# Sequence edits to a minibinder against an archaeal TIM barrel protein

The target was a xylose isomerase-like TIM barrel domain-containing protein from a Candidatus Lokiarchaeota archaeon, and the sequence used may represent one domain of it. Its site comprised several β-strands, including those at both ends of the chain, and the neighbouring helices.

Target sequence: MELGISSLGHIIEYGLSKNYENLVDLILKTSEDCLNFAEANDIKIVELLLDPPEVIKDENKQKFIDLVNAYSLKKQIHGPFIDVNLCTHNDIISNASVESYLKTARICKDIGVNILTIHPGLANFLINSIRDYNKVQLAKSIHKLLNSINNSNINICL

Starting minibinder, 76 residues: HLKYLFVFVVLEKPEKIRKWIFRLDVSDIDDALKLLDDENFKFPVPTTGFTDEEPTPEEIKEAKKIIKNFLKKYKN

Here is the predicted structure of the unmutated complex.
């Protein structure tokens, strides 16, 4: 068993203090601080949170990849979770959520991450019988994701 | 010192192709230490491989111990 630290605490502190210039800067600063914190405290694993997700965009992702690859400690990625919903029976949103996690998984490959944490999303809170449809949609979304990454060493964690 | 600590422990079982992640969100170290001593406290435990299998009581106790030892060290 090994101890890890998530960058989410750093994201909250920089967010509340407004100590960032844009959403890419927020993720770059907080990821670097979390990696430095882990080294200073002999923590072996870092989970880097990619929400807000602007850092995942093709024009921005190389800065993140280069930053993270400068550290030898073990890394995990937590994918976007604010504006995604894998379990929604709204196929437009579910399919977009799968696509968001696929972009995240490409970054996981580039930095040698073997654990990607994802969120199932919010089930229907108004009508309990619709939650059975949410379970079915979640299974479909996860199968789409796993099929698309089937030749990678990436393990999906919920 | 960092105000919010989002810590975890990874349990790997390679023979089952499974990993469990024991998570604890800490905003107050003393409250977190009390929570870890509460025998009724249950981790949110994300897993790989989508199983109903649960970690053993001994594995949960070891995860609690690892987090407690870090929090005690970091507090000082």
């Amino acid at each position: 068993m090994e101890l890890g630290i998530s960058s989410l605490g750093h994201i909250i502190e920089y967010g509340l203090s407004k100590n960032y210039e844009n959403l890419v800067d927020l993720i770059l600063k907080t990821s670097e601080d979390c990696l430095n914190f882990a080294e200073a405290n002999d923590i072996k694993i870092v989970e880097l949170l990619l929400d807000p997700p602007e850092v995942i965009k093709d024009e921005n992702k190389q800065k993140f990849i280069d930053l993270v690859n400068a550290y030898s400690l073990k890394k995990q990625i937590h994918g976007p979770f604010i504006d995604v919903n894998l379990c929604t029976h709204n196929d437009i949103i579910s399919n977009a959520s799968v696509e968001s996690y696929l972009k995240t998984a490409r970054i996981c490959k580039d930095i040698g991450v073997n654990i990607l944490t994802i969120h199932p999303g919010l089930a229907n809170f108004l009508i309990n019988s619709i939650r059975d449809y949410n379970k079915v949609q979640l299974a479909k979304s996860i199968h789409k994701l796993l099929n698309s990454i089937n030749n990678s060493n990436i393990n999906i964690c919920l | 010192h960092l105000k919010y600590l989002f810590v975890f422990v990874v349990l790997e079982k390679p023979e089952k192709i499974r990993k469990w992640i024991f998570r604890l969100d800490v905003s107050d170290i003393d409250d977190a230490l009390k929570l870890l001593d509460d025998e009724n406290f249950k981790f949110p435990v994300p897993t790989t491989g989508f199983t109903d299998e649960e970690p053993t009581p001994e594995e949960i106790k070891e995860a609690k111990k690892i987090i407690k030892n870090f929090l005690k060290k970091y507090k000082n």

The binder's first strand paired with target residues Glu2 to Ser6, and its third strand with target Leu158. Its second strand faced the target's sheet, while its second helix lay against target Met1, Leu3 and Phe37. All structures and binding changes described here were computational predictions rather than measurements. Each trial edited the best design up to that point, termed the parent sequence.

## 1. V9Y

When V9Y was introduced, predicted binding declined sharply. Val9, in the binder's first strand, had rested against target Met1 and Leu3, whereas tyrosine only grazed Met1 and Glu2. Binder Val10 also lost its backbone hydrogen bond to target Glu2, and binder Leu11 its contact with Met1, suggesting that the bulky ring disturbed strand pairing. The edit was discarded.

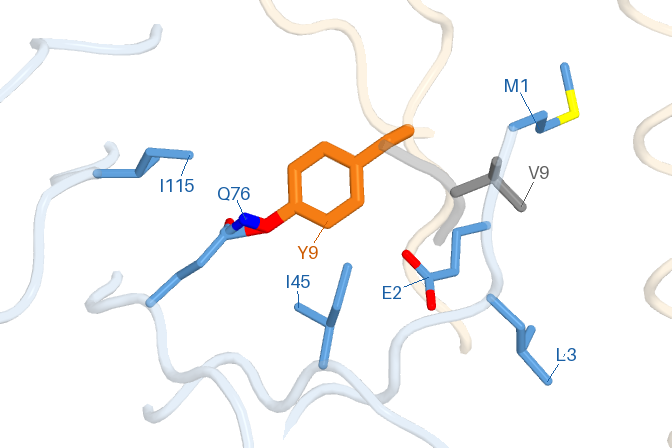
V9Y, with the old side chain in gray, the new one in orange and target residues, including Met1, Glu2 and Leu3, in blue. In every panel, a dashed line is a polar contact in that particular model; the description keeps to bonds found in a majority of the models.

## 2. L11F + K19Y

L11F + K19Y left predicted affinity essentially unchanged. In the binder's first strand, Phe11 met target Met1 as leucine had. In its second, Tyr19 kept lysine's contact with target Ile115, reached Cys157 and hydrogen-bonded to Asn155, while binder Thr48 gained a backbone bond to target Leu158. These additions brought no evident benefit, and the parent sequence stood.

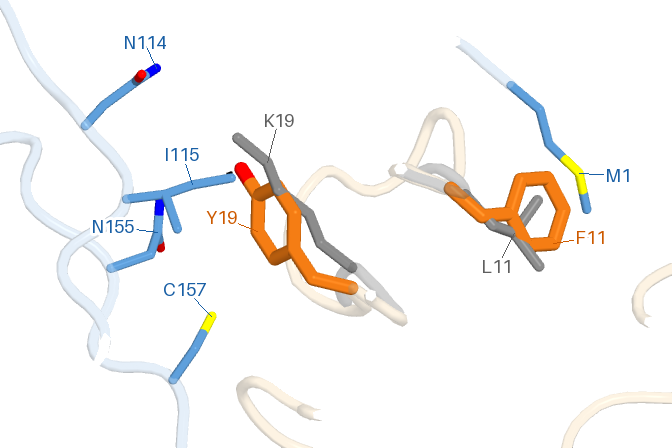
K19Y and L11F beside target Met1, Ile115, Asn155 and Cys157.

## 3. F50M + A63I

Introduced into the parent sequence, F50M + A63I produced no net change in modelled binding. The binder's loop residue Phe50 had touched target Ile142, Ile156 and Leu158; methionine lay instead against Pro120, Ala123, Asn134, Lys135 and Leu138. In the binder's second helix, Ile63 met target Met1 more fully than alanine. One loop contact patch may have substituted for another. Neither edit was kept.

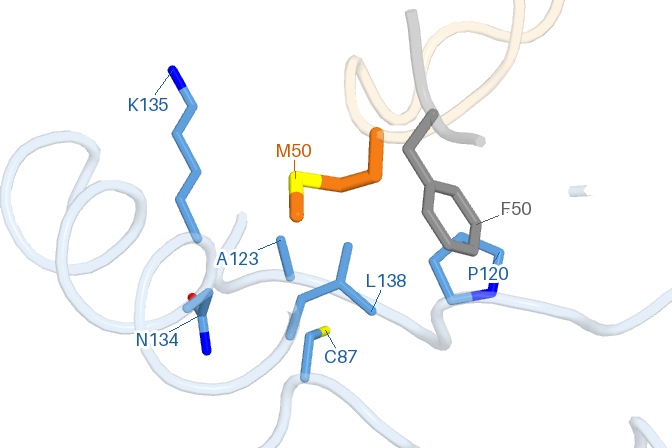
F50M, with the old binder laid onto the new pose, near target Pro120, Ala123, Asn134, Lys135 and Leu138.

## 4. F8L + I66V

F8L + I66V came out behind the parent sequence in the prediction and was dropped. Phe8, in the binder's first strand, had spanned target Gly4, Ile5, Ile45, Glu47 and Gln76. Leucine preserved the backbone bond to Gly4 but reached only Gly4 and Glu47. A broad ring plausibly fills the space over glycine better, although shortening binder Ile66 also removed a contact with target Met1.

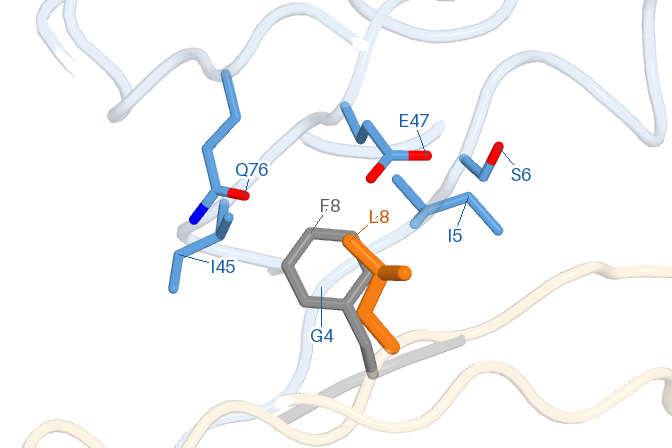
F8L among target Gly4, Ile5, Ile45, Glu47 and Gln76.

## 5. V7F + F8S

Against V7F + F8S, the parent sequence remained the better predicted binder and was retained. Binder Phe7 engaged target Leu3 and Ile5, which valine had only brushed. Binder Ser8 kept its backbone bond but touched target Gly4 alone. Together with trial 4, this suggested that strand pairing could not replace the ring at position 8, though neither trial isolated that change.

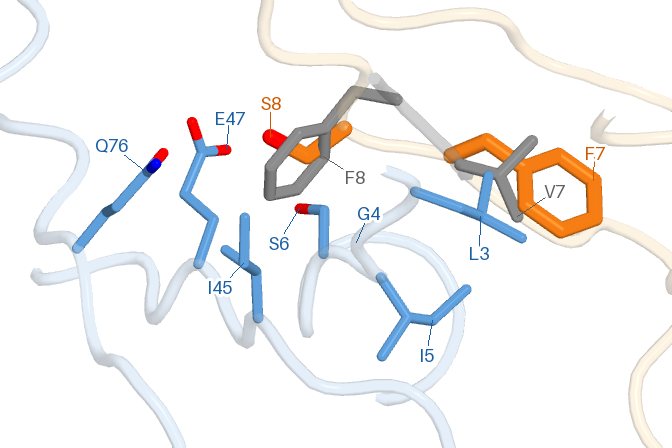
F8S and V7F with target Leu3, Gly4, Ile5, Ile45, Glu47 and Gln76.

## 6. R23A + E59Q

When R23A + E59Q was introduced, computed binding declined. Alanine removed the salt bridge between Arg23, in the binder's second strand, and target Glu47. Gln59, in the binder's second helix, contacted target Met1 as glutamate had. The lost charge pair was therefore the likelier cause, and both edits were set aside.

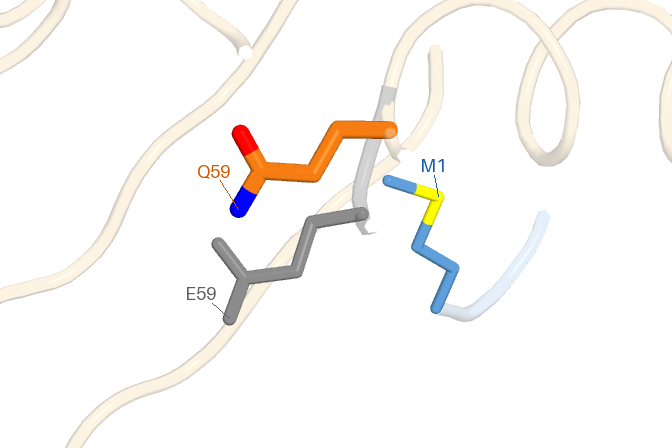
E59Q beside target Met1.

## 7. A63V

A63V kept predicted affinity about the same. Valine extended from the binder's second helix to target Met1, which alanine had scarcely reached. Binder Val7 also gained contact with target Leu3, and binder Thr48 with target His119 and Pro120. Extra hydrophobic bulk beside Met1 apparently offered little, and the edit was not retained.

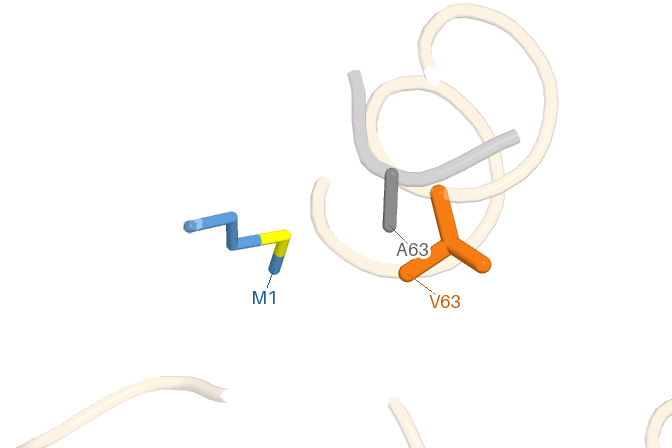
A63V next to target Met1.

## 8. K3Y + R23V

K3Y + R23V produced a loss in modelled binding and was rejected. Tyr3, in the binder's opening loop, lay against target Glu13 and Leu16, where lysine had only skimmed Glu13. Binder Val23, however, could not form the salt bridge to target Glu47, and binder Phe8 lost target Gln76. As in trial 6, the decline accompanied removal of the arginine, implicating it without proving its role.

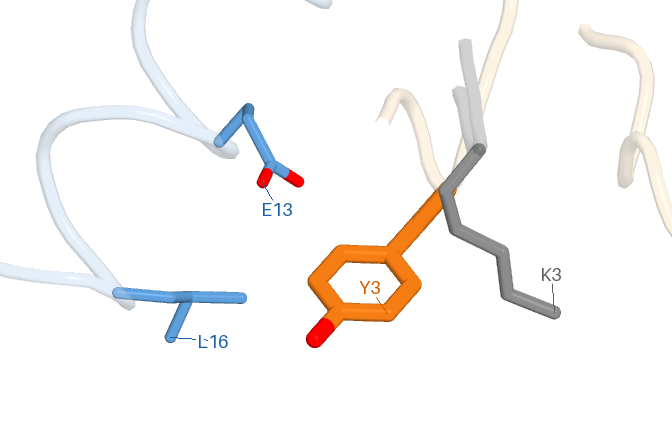
K3Y with target Glu13 and Leu16.

## 9. L11F + P46D

L11F + P46D came out ahead in predicted binding and became the parent sequence. Binder Phe11 still touched target Met1, and Asp46, in the binder's third strand, touched target Leu158 as proline had. The contacts thus did not explain the gain. Replacing proline restores a backbone amide and might favour a regular strand, but neither edit was tested alone.

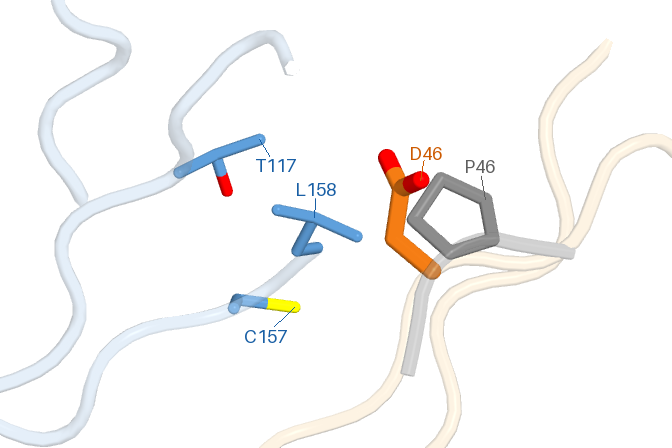
P46D near target Thr117, Cys157 and Leu158.

## 10. P44K

With P44K, the parent sequence was outperformed in modelled binding, and the edit was carried forward. Neither proline nor lysine at this position in the binder's third strand made a persistent target contact. The benefit was presumably indirect, arising perhaps from a backbone better suited to a strand or from the added charge.

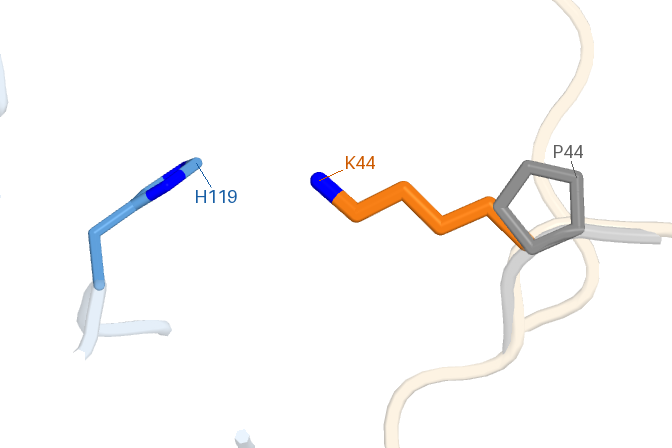
P44K shown with target His119.

## 11. I17G + K19Y

When I17G + K19Y was introduced, predicted binding improved, and both edits were kept. The binder's loop residue Gly17 lightly touched target Asn155, whereas isoleucine had lacked a stable contact. Binder Tyr19 covered target Asn155 as well as Ile115, and binder Phe8 and Phe50 regained target Gln76 and Leu158, respectively. Since the pair containing K19Y in trial 2 had been neutral, glycine's flexibility or the intervening edits may have mattered.

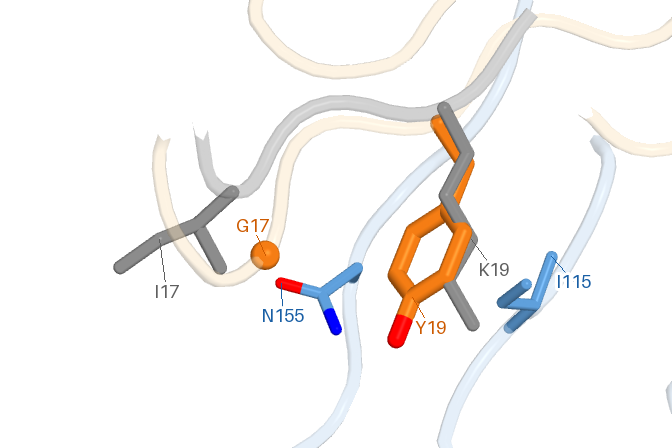
K19Y and I17G beside target Ile115 and Asn155.

## 12. E62R

E62R left computed affinity essentially where it was and was not adopted. Glutamate and arginine, in the binder's second helix, both leaned against target Met1. Tolerance of the charge reversal suggested that this contact relied on the aliphatic portion common to both side chains.

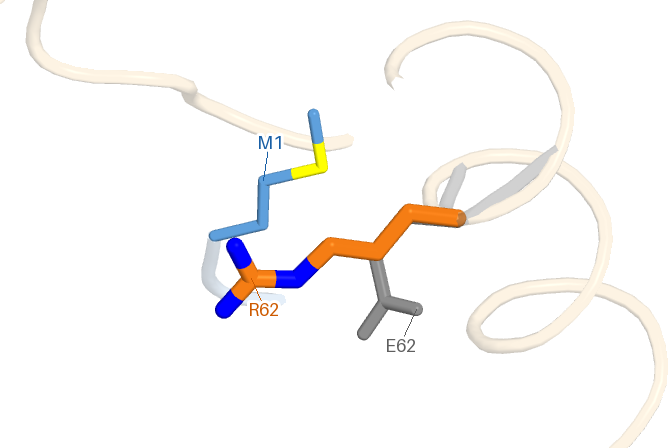
E62R alongside target Met1.

## 13. L5V + F50Y

L5V + F50Y produced no net change in predicted binding, so the parent sequence stood. Val5, in the binder's first strand, gave up leucine's contact with target Phe37 and only brushed Ile5. Binder Tyr50 lost phenylalanine's hold on target Ile142, Leu146 and Leu158, and binder Tyr74 lost target Asn41. These contacts seemed less important than their largely hydrophobic character would imply.

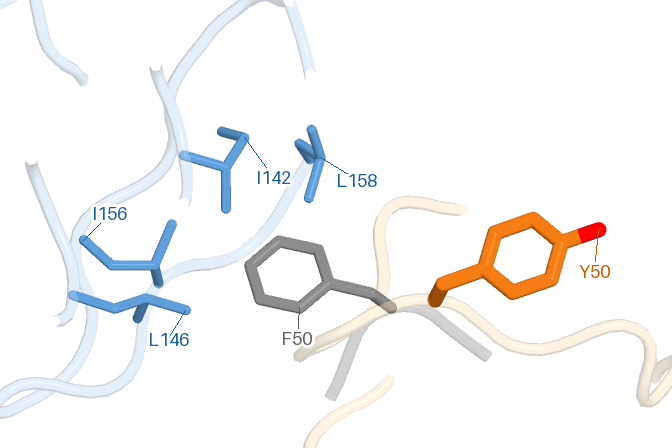
F50Y with target Ile142, Leu146, Ile156 and Leu158.

## 14. E62M

E62M came out level with the parent sequence in the prediction and was not kept. Binder Met62 touched target Met1 just as glutamate had. Acidic, basic and nonpolar side chains had now performed alike here, which pointed to little chemical preference among long residues.

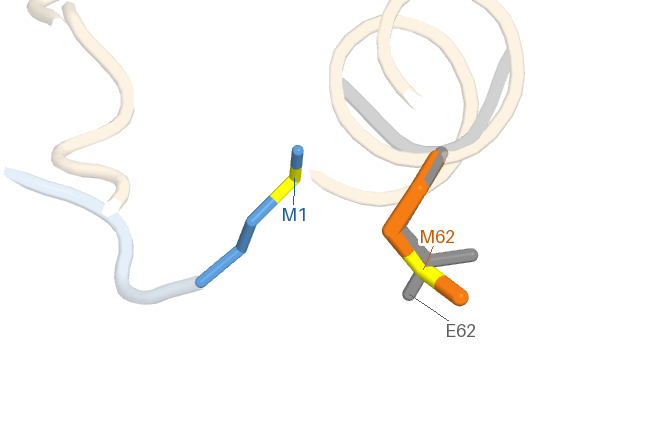
E62M beside target Met1.

## 15. I21P + E59M

Compared with I21P + E59M, the parent sequence was the better predicted binder and stayed in place. Pro21, in the binder's second strand, kept isoleucine's contact with target Cys157, while binder Met59 largely withdrew from target Met1. Binder Arg23 lost a hydrogen bond to target Thr117, although binder Tyr19 gained one to target Gln76 and binder Phe22 reached Met1. Proline may have distorted the strand, but its effect was not isolated.

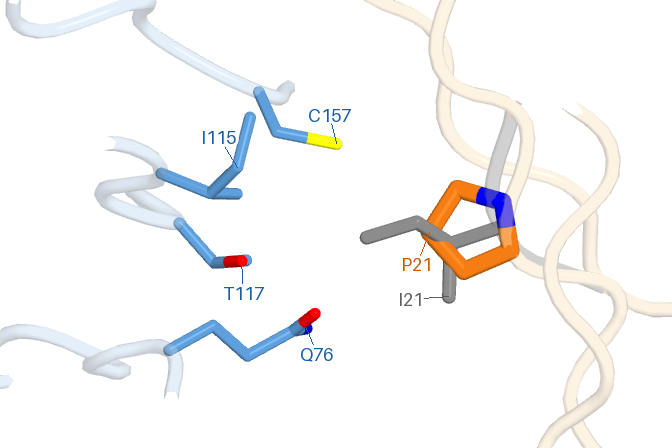
I21P among target Gln76, Ile115, Thr117 and Cys157.

## 16. T47I + F70M

When T47I + F70M was introduced, modelled binding fell steeply, and the pair was discarded. Binder Ile47 preserved the third strand's backbone bond to target Leu158. Phe70, in the binder's second helix, had nestled among target Leu3, Phe37, Asn41 and Ile43; methionine retained only Leu3 and Phe37, and binder Tyr74 also lost Asn41. Poorer filling of this mostly hydrophobic patch was a plausible cause.

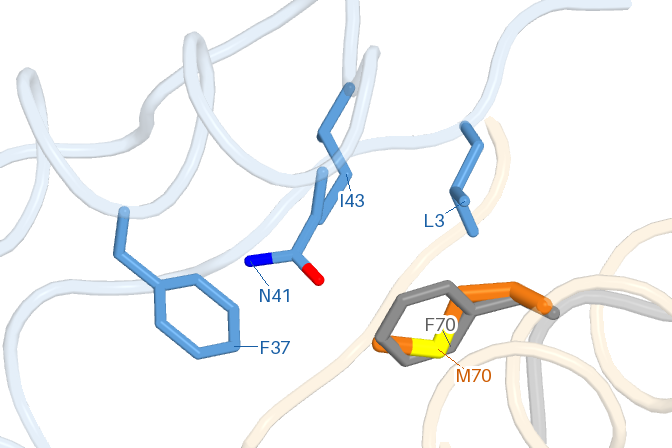
F70M with target Leu3, Phe37, Asn41 and Ile43.

## 17. T47L

T47L kept predicted affinity about unchanged and was not carried forward. Binder Leu47 made the same backbone hydrogen bond to target Leu158 as threonine, an interaction that needs no side-chain hydroxyl. This tolerance pointed further towards F70M in trial 16, although leucine and isoleucine need not behave alike.

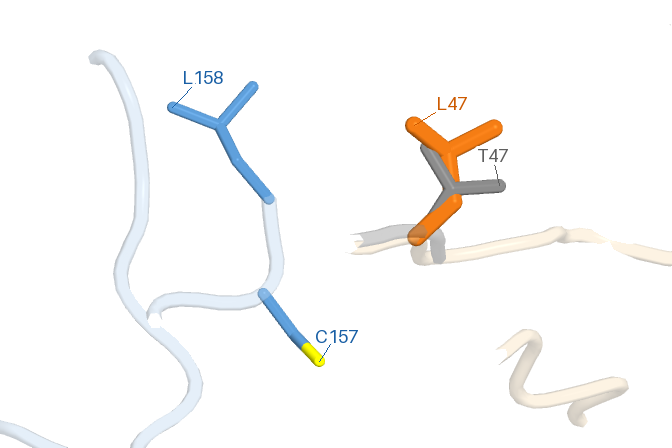
T47L next to target Cys157 and Leu158.

## 18. L2V + E59P

L2V + E59P produced no net change in computed binding, and the parent sequence was retained. Val2, in the binder's opening loop, kept target Phe37 but lost His10 and Glu13. Binder Pro59 scarcely reached target Met1, which binder Phe22 now contacted. Both edited positions appeared peripheral, consistent with I21P having been the more damaging edit in trial 15.

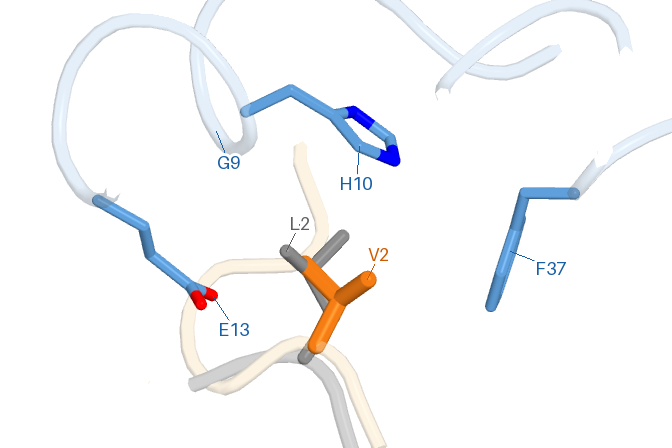
L2V near target Gly9, His10, Glu13 and Phe37.

## 19. Y4Q + F11L

With Y4Q + F11L, the parent sequence was matched in predicted binding but not replaced. Gln4, in the binder's opening loop, only grazed target Gly9 and Ile12, where tyrosine had rested on Ile12. Binder Leu11 kept target Met1. Elsewhere, binder Asp46 gained target Thr117, binder Leu2 lost target Glu13, and binder Phe50 lost target Ile142 and Leu158. The tolerated reversion at position 11 hinted that P46D had mattered more in trial 9.

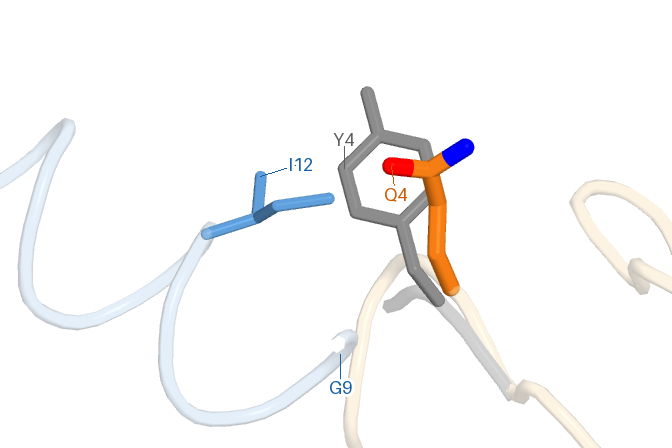
Y4Q beside target Gly9 and Ile12.

## The best design and the target's preferences

The best design emerged from trial 11 and carried L11F + I17G + K19Y + P44K + P46D. It was predicted to bind far better than the starting design, with a confidently modelled interface.

Final sequence: HLKYLFVFVVFEKPEKGRYWIFRLDVSDIDDALKLLDDENFKFKVDTTGFTDEEPTPEEIKEAKKIIKNFLKKYKN

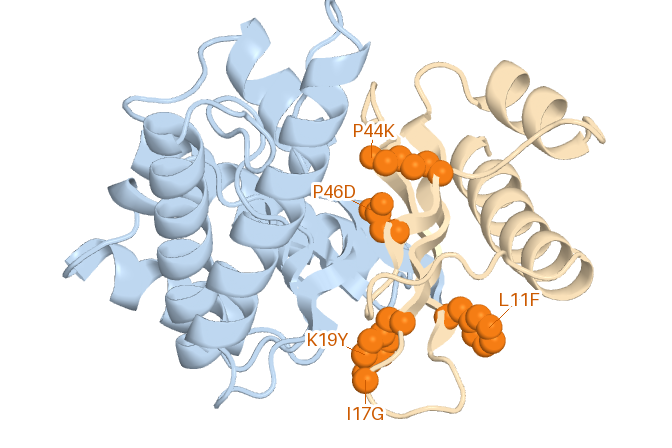
The whole final complex, with the target in pale blue, the binder in pale orange and side chains that differ from the start as orange spheres.

The predictions favoured a binder that paired with both terminal strands of the target, through backbone bonds from binder Phe6, Phe8 and Val10 to target Ser6, Gly4 and Glu2, and from binder residue 47 to target Leu158. On this framework, they preferred compact valine to tyrosine at binder position 9. Paired edits further suggested a need for aromatic rings at binder position 8, over target Gly4 and Ile45, and at position 70, between target Leu3, Phe37 and Ile43, together with arginine at position 23 opposite target Glu47.

Predicted gains came with lysine in place of binder Pro44, with Asp46 alongside Phe11, and with Gly17 alongside Tyr19. Binder positions 2, 4, 5, 50, 59, 62 and 63 tolerated at least some substitution, and added contacts did not reliably help. The predictions thus argued against crowding position 9, and less directly against shrinking the rings at 8 and 70, removing the salt bridge, or placing proline in the binder's interface strands.